Mutating a minibinder against prefoldin subunit beta

The target is prefoldin subunit beta from Ignicoccus.

Target sequence: MSVNLPPKAQNLLAQLQQQQALYENVVQQLTLYQAELNELKRVKSELEKLPDDAEIFRNIGHVLVKTTKQEAIKDVENKIELLEIKLASLKKQEEMIRKEIQRLKEELNKVMGAGAIGGG

Starting binder sequence: SRRRRRRRRRVKIIILFVGGREEFFVILPRPPDPDTRRYILRILRALRRVIREELRRARRRFVRVVLEVDDDGDETIEEVVRRLRRALRRAR

Co-folded model of the target and the binder:
């Protein structure tokens, strides 16, 4: 059946499949990172509820290292900020891939439809 | 009756796994004496092992779990680990 398709249509189909695979990958990353962001925000909220003089430790390797409420929140806020930047980048990638998929679909329709109607 | 009061303070352990690393925030009701510190470290070592097993088995990329334990060790490490395993299953 590939013999019945113009070479341009075959190329467009291959590009479309590649873009669809990229789209699925980006959507999966968005889902994972969004869930991670939600969890980080919950950790921040829990830390904010603590007294300012709370006894907080971080476990680094095999030791407990004392920290403060303010330092713990700052660390989590830094992680949140970096993740928000990553999500914004991924959302831009998603939109770009979506537009390319639409462009390829439109181009494929022209190649398949124009050949049938215009005859050239 | 409501005569139950908190003679002991509970230790809250916030477990976060992000970017391939475990992070534990341990919130204590008071500065830990050496015995409490050793108990907490034993718990964290066991929890880290369980978390790594679960993440590998379930192909998970992140975890957030909150556990509370008594600071004087009424609960065994195995009981704490069992509670972690249940919490991880619910988070799937």
């Amino acid at each position: 059946m590939s013999v019945n398709l113009p070479p341009k249509a075959q190329n467009l189909l291959a590009q479309l499949q590649q873009q669809q695979a990229l789209y699925e990958n980006v959507v999966q990353q968005l889902t994972l990172y969004q869930a991670e962001l939600n969890e980080l925000k919950r950790v921040k909220s829990e830390l904010e509820k603590l007294p300012d003089d709370a006894e907080i430790f971080r476990n680094i390797g095999h030791v407990l290292v004392k920290t403060t409420k303010q330092e713990a929140i700052k660390d989590v806020e830094n992680k949140i900020e970096l993740l928000e930047i990553k999500l914004a980048s991924l959302k831009k990638q998603e939109e770009m891939i979506r537009k390319e998929i639409q462009r390829l679909k439109e181009e494929l329709n022209k190649v398949m439809g124009a050949g049938a109607i215009g005859g050239g | 009756s409501r005569r139950r009061r908190r003679r002991r303070r509970r230790v809250k352990i916030i477990i976060l796994f992000v970017g391939g690393r475990e992070e534990f925030f341990v919130i204590l009701p008071r500065p830990p004496d050496p015995d409490t510190r050793r108990y907490i470290l034993r718990i964290l070592r066991a929890l880290r092992r369980v978390i790594r097993e679960e993440l590998r088995r379930a192909r998970r990329r992140f975890v957030r779990v909150v556990l509370e334990v008594d600071d004087d060790g009424d609960e065994t490490i195995e009981e704490v680990v069992r509670r972690l395993r249940r919490a991880l299953r619910r988070a799937r």

Every structure and binding outcome described here comes from computation, and none has been measured.

Step 1 introduces Ile14→Thr + Phe24→Trp into the starting binder, the first reference. In silico, affinity is on par with the reference, which is retained. Thr14 gives up the contact Ile14 makes with target Val43, while Trp24 keeps the backbone hydrogen bond to target Asn59 and also reaches target Leu64. Gain may offset loss, but the binder also shifts, and the two effects cannot be separated.

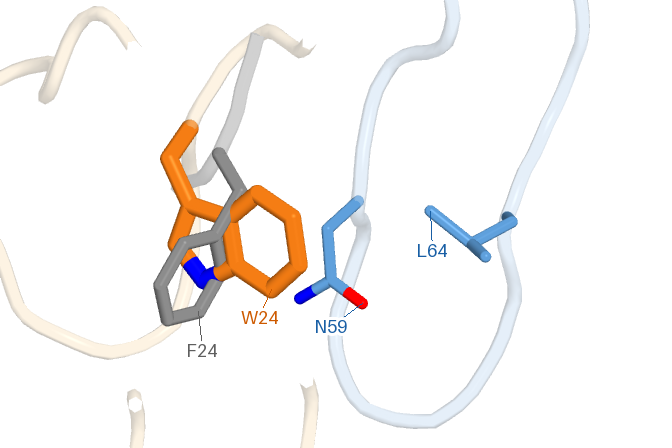
Phe24→Trp beside target Asn59 and Leu64, with the old side chain gray, the new one orange and target residues blue. Throughout, dashed lines are the polar contacts of just the one model drawn; the text goes by what most predictions agree on, which may be fewer bonds.

In step 2, Leu41→His is expected to lower affinity, and is dropped. Either side chain, projecting from the binder's first helix, rests against Val63 and Leu64 on a target strand. Since the contacts persist, the likely cause is chemistry: polar histidine suits this hydrophobic patch less well than leucine.

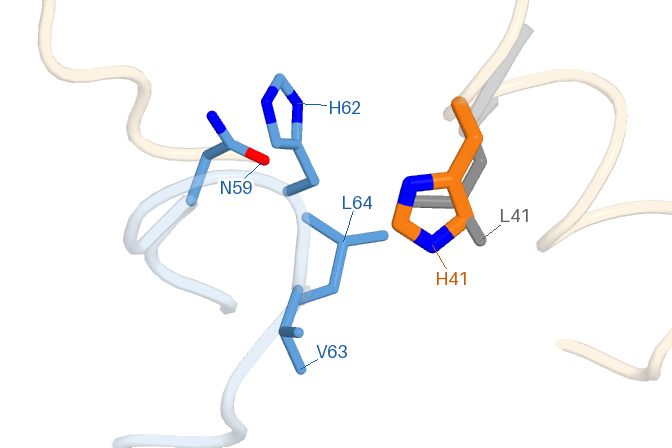
Leu41→His with target Asn59, His62, Val63 and Leu64.

Introduced in step 3, Ile14→Gly compromises modelled affinity and is discarded. This position on the binder's first strand again loses target Val43. Threonine loses it too without a net penalty, so either Trp24 compensates in step 1 or glycine carries an extra cost, plausibly by loosening the strand.

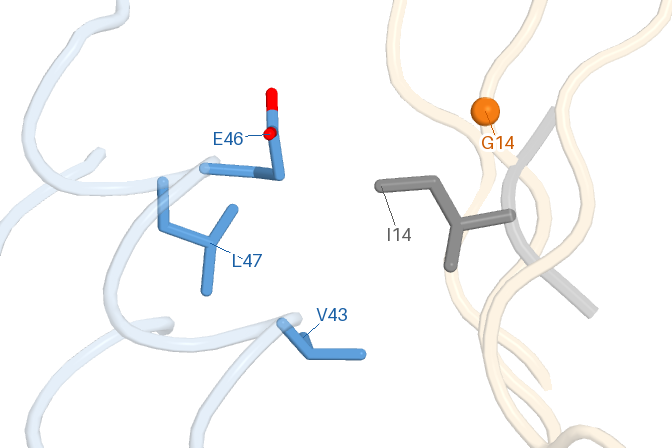
Ile14→Gly with target Val43, Glu46 and Leu47.

In step 4, predicted affinity for Ile27→Asp + Arg48→Ser goes down, and neither mutation is kept. In the reference, Ile27 on the second strand lies against target Leu50 and Ile56, and helical Arg48 hydrogen-bonds to target Asn59. The variant cannot be placed reliably on the target. A charge among hydrophobic residues, the missing arginine, or both could be responsible.

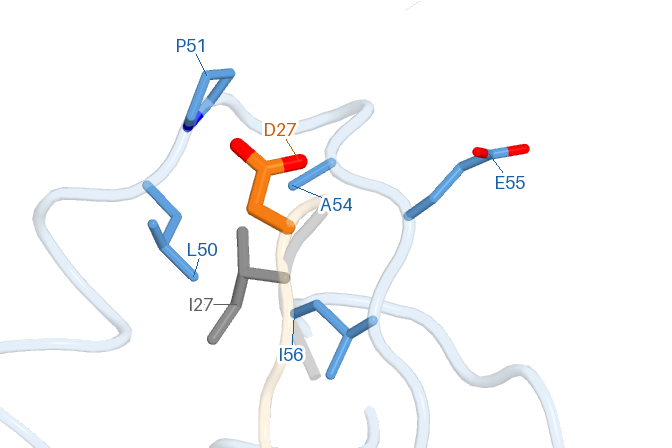
Ile27→Asp near target Leu50, Glu55 and Ile56.

Step 5 tests Phe62→Asn, and computed affinity improves, making this variant the reference. The binder's loop phenylalanine leans on target Ala35 and Glu39, whereas asparagine only grazes that helix. Elsewhere, target Glu46 gains a salt bridge from binder Lys12 and a contact with binder Val66. A small polar residue may suit this acidic surface better and let the neighboring strands settle.

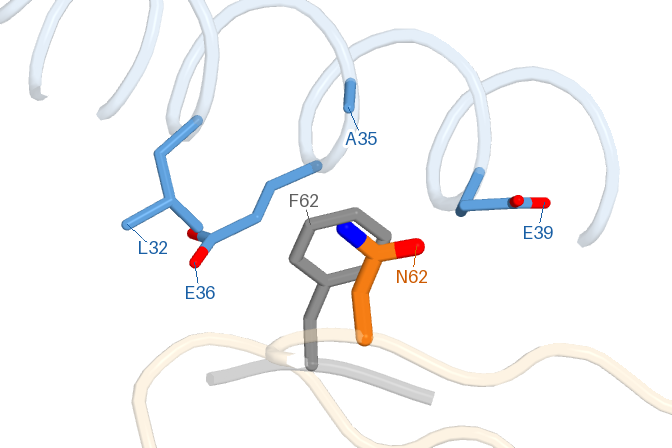
Phe62→Asn with target Leu32, Ala35, Glu36 and Glu39.

In step 6, Val66→Tyr is expected to lower affinity sharply, so valine stays. Val66, on the binder's third strand, touches target Glu46, and with tyrosine no dependable binding arrangement emerges. The ring may be too large for the space.

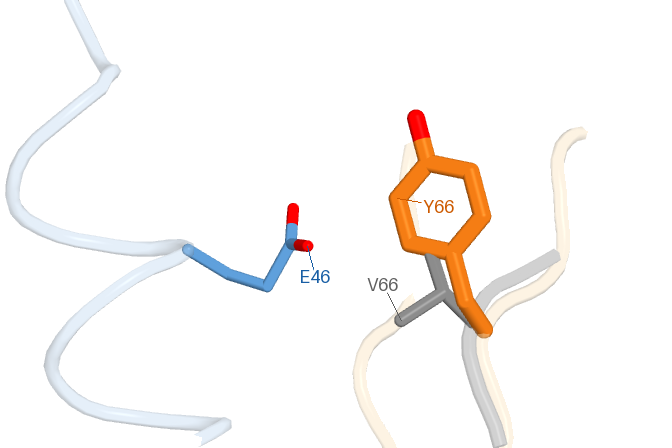
Val66→Tyr beside target Glu46.

Ala91→Arg, in step 7, conserves predicted affinity and is not adopted. Ala91, near the binder's C terminus, has no lasting contact with the target, while arginine forms a salt bridge with target Glu39. An ion pair made from a flexible end may barely repay the cost of ordering and desolvating it.

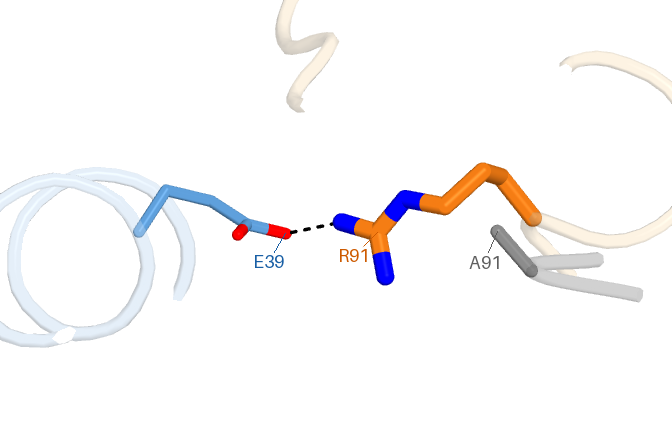
Ala91→Arg beside target Glu39.

In step 8, predicted affinity for Val66→Arg falls steeply, and the reference stands. Where valine fits against target Glu46, arginine might seem to offer a salt bridge, yet the complex becomes uncertain. Together with the tyrosine result, this suggests that compactness matters more here than complementary charge.

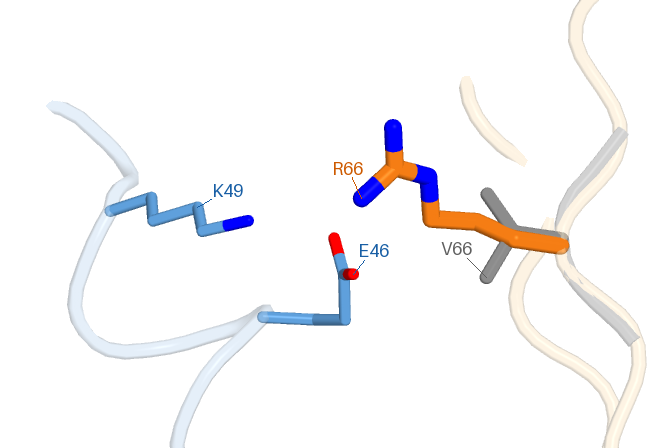
Val66→Arg, laid onto the earlier design's pose, with target Glu46 and Lys49.

Step 9 makes Leu16→Asn. In silico, affinity declines far below the reference, and the mutation is rejected. Leu16, on the binder's first strand, contacts target Val43, while the asparagine variant has no trustworthy placement. An amide is probably a poor partner for this nonpolar part of the target helix.

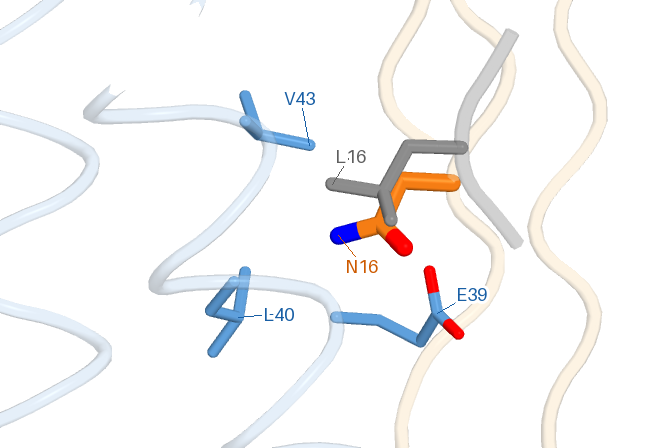
Leu16→Asn with target Glu39, Leu40 and Val43.

In step 10, Arg21→Glu + Glu22→Ile is expected to raise affinity, and both mutations enter the reference. Neither loop position holds a steady target contact before or after, so direct contacts do not explain the gain, and neither mutation can be credited alone. The interface adjusts elsewhere: binder Val26 meets target Phe57 and binder Asn62 meets target Glu36, while binder Arg64 takes over from Lys12 in pairing with target Glu46.

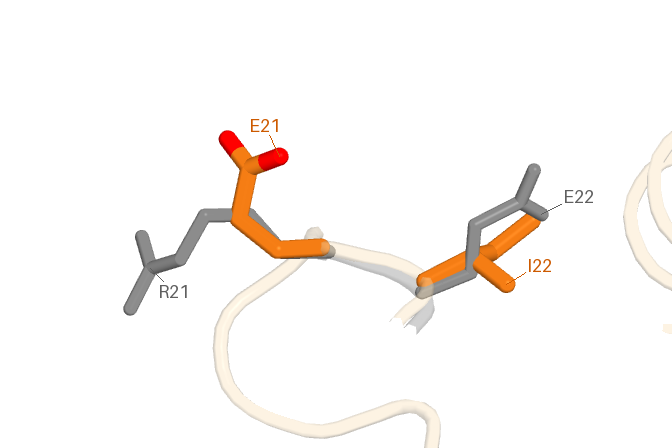
Arg21→Glu + Glu22→Ile, with no target residue near enough to draw.

Introduced in step 11, Leu28→Tyr severely compromises modelled affinity and is set aside. Like leucine, tyrosine in this binder loop makes a backbone hydrogen bond to target Glu55 and touches target Phe57. However, target Leu64 loses its contacts with binder Arg37 and Ile40, so the larger ring may be nudging the binder's helix away.

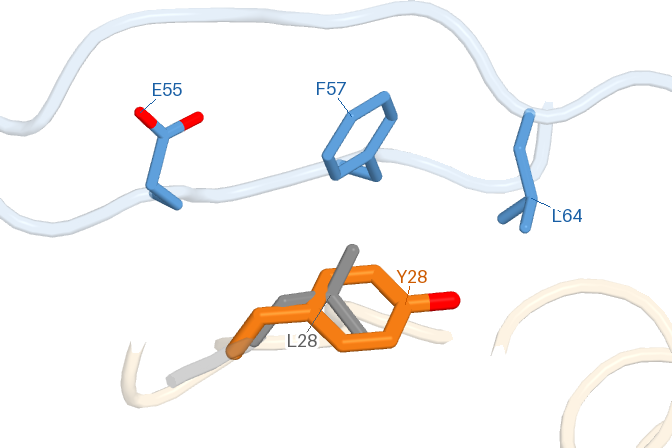
Leu28→Tyr with target Glu55, Phe57 and Leu64.

In step 12, predicted affinity for Val18→Trp stays about the same, leaving the reference unchanged. From its binder loop, valine touches target Glu36 and Leu40, whereas tryptophan spans target Leu40, Lys79 and Leu83. Binder Leu16 and Phe25 meanwhile leave target Val43, so the added bulk appears to trade one set of contacts for another.

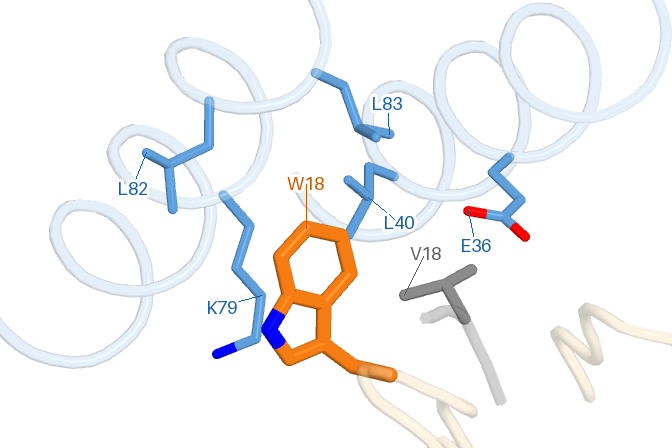
Val18→Trp with target Glu36, Leu40, Lys79, Leu82 and Leu83.

Step 13 tests Arg37→Trp, and computed affinity is level with the reference, which is kept. Arginine, on the binder's first helix, hydrogen-bonds to the backbone of target Leu64. Tryptophan instead covers target Phe57 and Leu64, but binder Val26, Pro32 and Ile40 lose contacts with that patch. The ring seems merely to take over its neighbors' work.

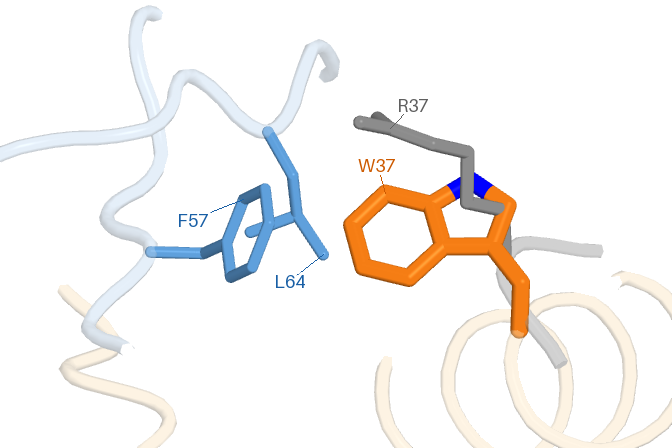
Arg37→Trp with target Phe57 and Leu64.

In step 14, Arg64→Gly is expected to raise affinity and is carried forward. Arg64, on the binder's third strand, forms salt bridges with target Glu39 and Glu46 but also lies against the like-charged target Arg42. Glycine only skims this helix. Binder Lys12 regains target Glu46, and binder Ile14 and Leu16 reach target Leu47 and Val76, respectively. Removing bulk and repulsion plausibly lets the sheet seat better, outweighing the lost ion pairs.

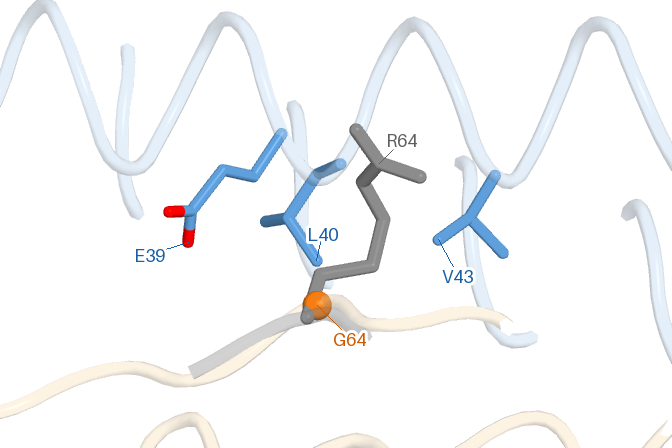
Arg64→Gly, with the old binder laid onto the new pose, beside target Glu39, Leu40 and Val43.

Introduced into this new reference in step 15, Leu16→Asn compromises predicted affinity and is dropped. Binder Leu16 now lies against target Val76 and Lys79, whereas asparagine contacts target Val43, and binder Val18 loses target Lys79 and Leu82. The penalty is milder than in step 9, but both results suggest a need for a hydrophobic side chain here.

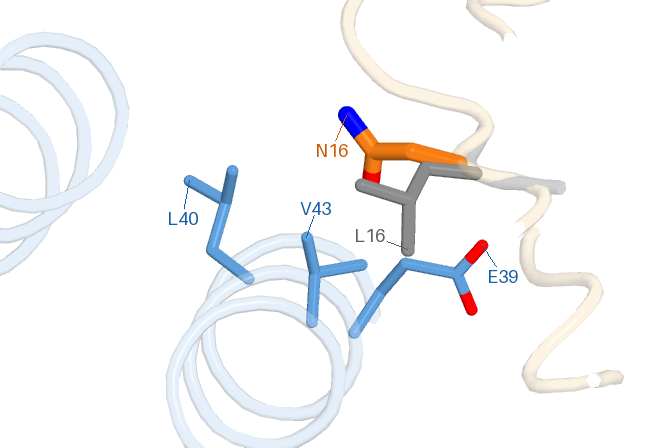
Leu16→Asn, with the old binder laid onto the new pose, beside target Glu39, Leu40 and Val43.

In step 16, predicted affinity for Phe25→Thr goes down, so phenylalanine remains. Its ring extends from the binder's second strand into a pocket lined by target Ile56, Arg58, Thr67, Ala72 and Asp75. Threonine makes only glancing contact with target Leu47, Ile56 and Phe57, and is probably too short to fill the space.

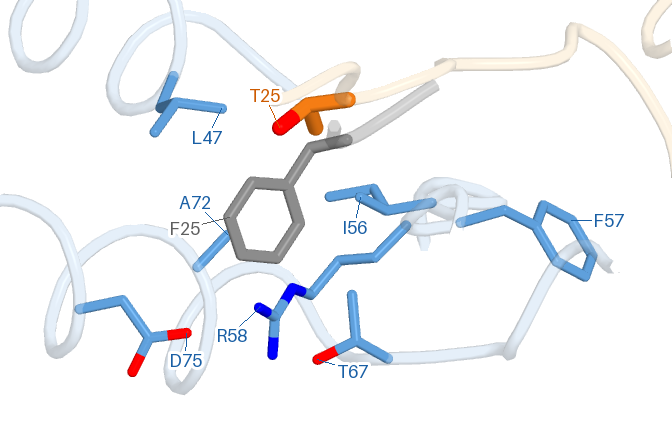
Phe25→Thr with target Leu47, Ile56, Phe57, Arg58, Thr67, Ala72 and Asp75.

The best design overall is the reference from step 14, carrying Arg21→Glu + Glu22→Ile + Phe62→Asn + Arg64→Gly. It is predicted to bind far better than the starting binder, and its interface is modelled with confidence.

Final binder sequence: SRRRRRRRRRVKIIILFVGGEIEFFVILPRPPDPDTRRYILRILRALRRVIREELRRARRRNVGVVLEVDDDGDETIEEVVRRLRRALRRAR

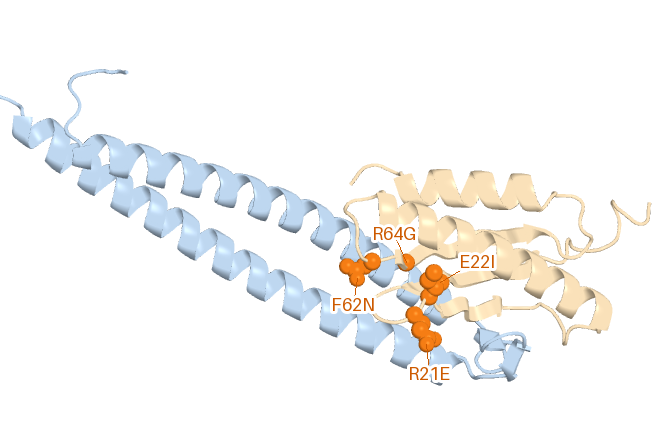
The whole final complex, with the target pale blue, the binder pale orange and side chains that differ from the start as orange spheres.

The predictions favor a binder that pairs its backbone with the target's strand, here through binder Phe24, Val26 and Leu28 opposite target Asn59, Phe57 and Glu55. Hydrophobic side chains surround this pairing: a large ring at binder position 25, aliphatic residues at 14 and 16 against the target's helices, leucine at 41 against target Val63 and Leu64, and probably a nonpolar residue at 27. Polar contacts complete the modelled interface, including binder Lys12 with target Glu46 and binder Glu23 with target Arg58 and Lys79, though neither binder residue is tested by mutation.

Along the target helix bearing Glu36 to Glu46, the predictions favor small binder residues, namely Asn62, Gly64 and Val66. They also prefer Glu21 with Ile22 in the binder loop, for reasons that remain unclear. Added tryptophans and an extra terminal salt bridge bring no net predicted gain. The changes they disfavor are bulk at binder position 66, tyrosine at 28, glycine at 14, and polar replacements at 16, 25 and 41.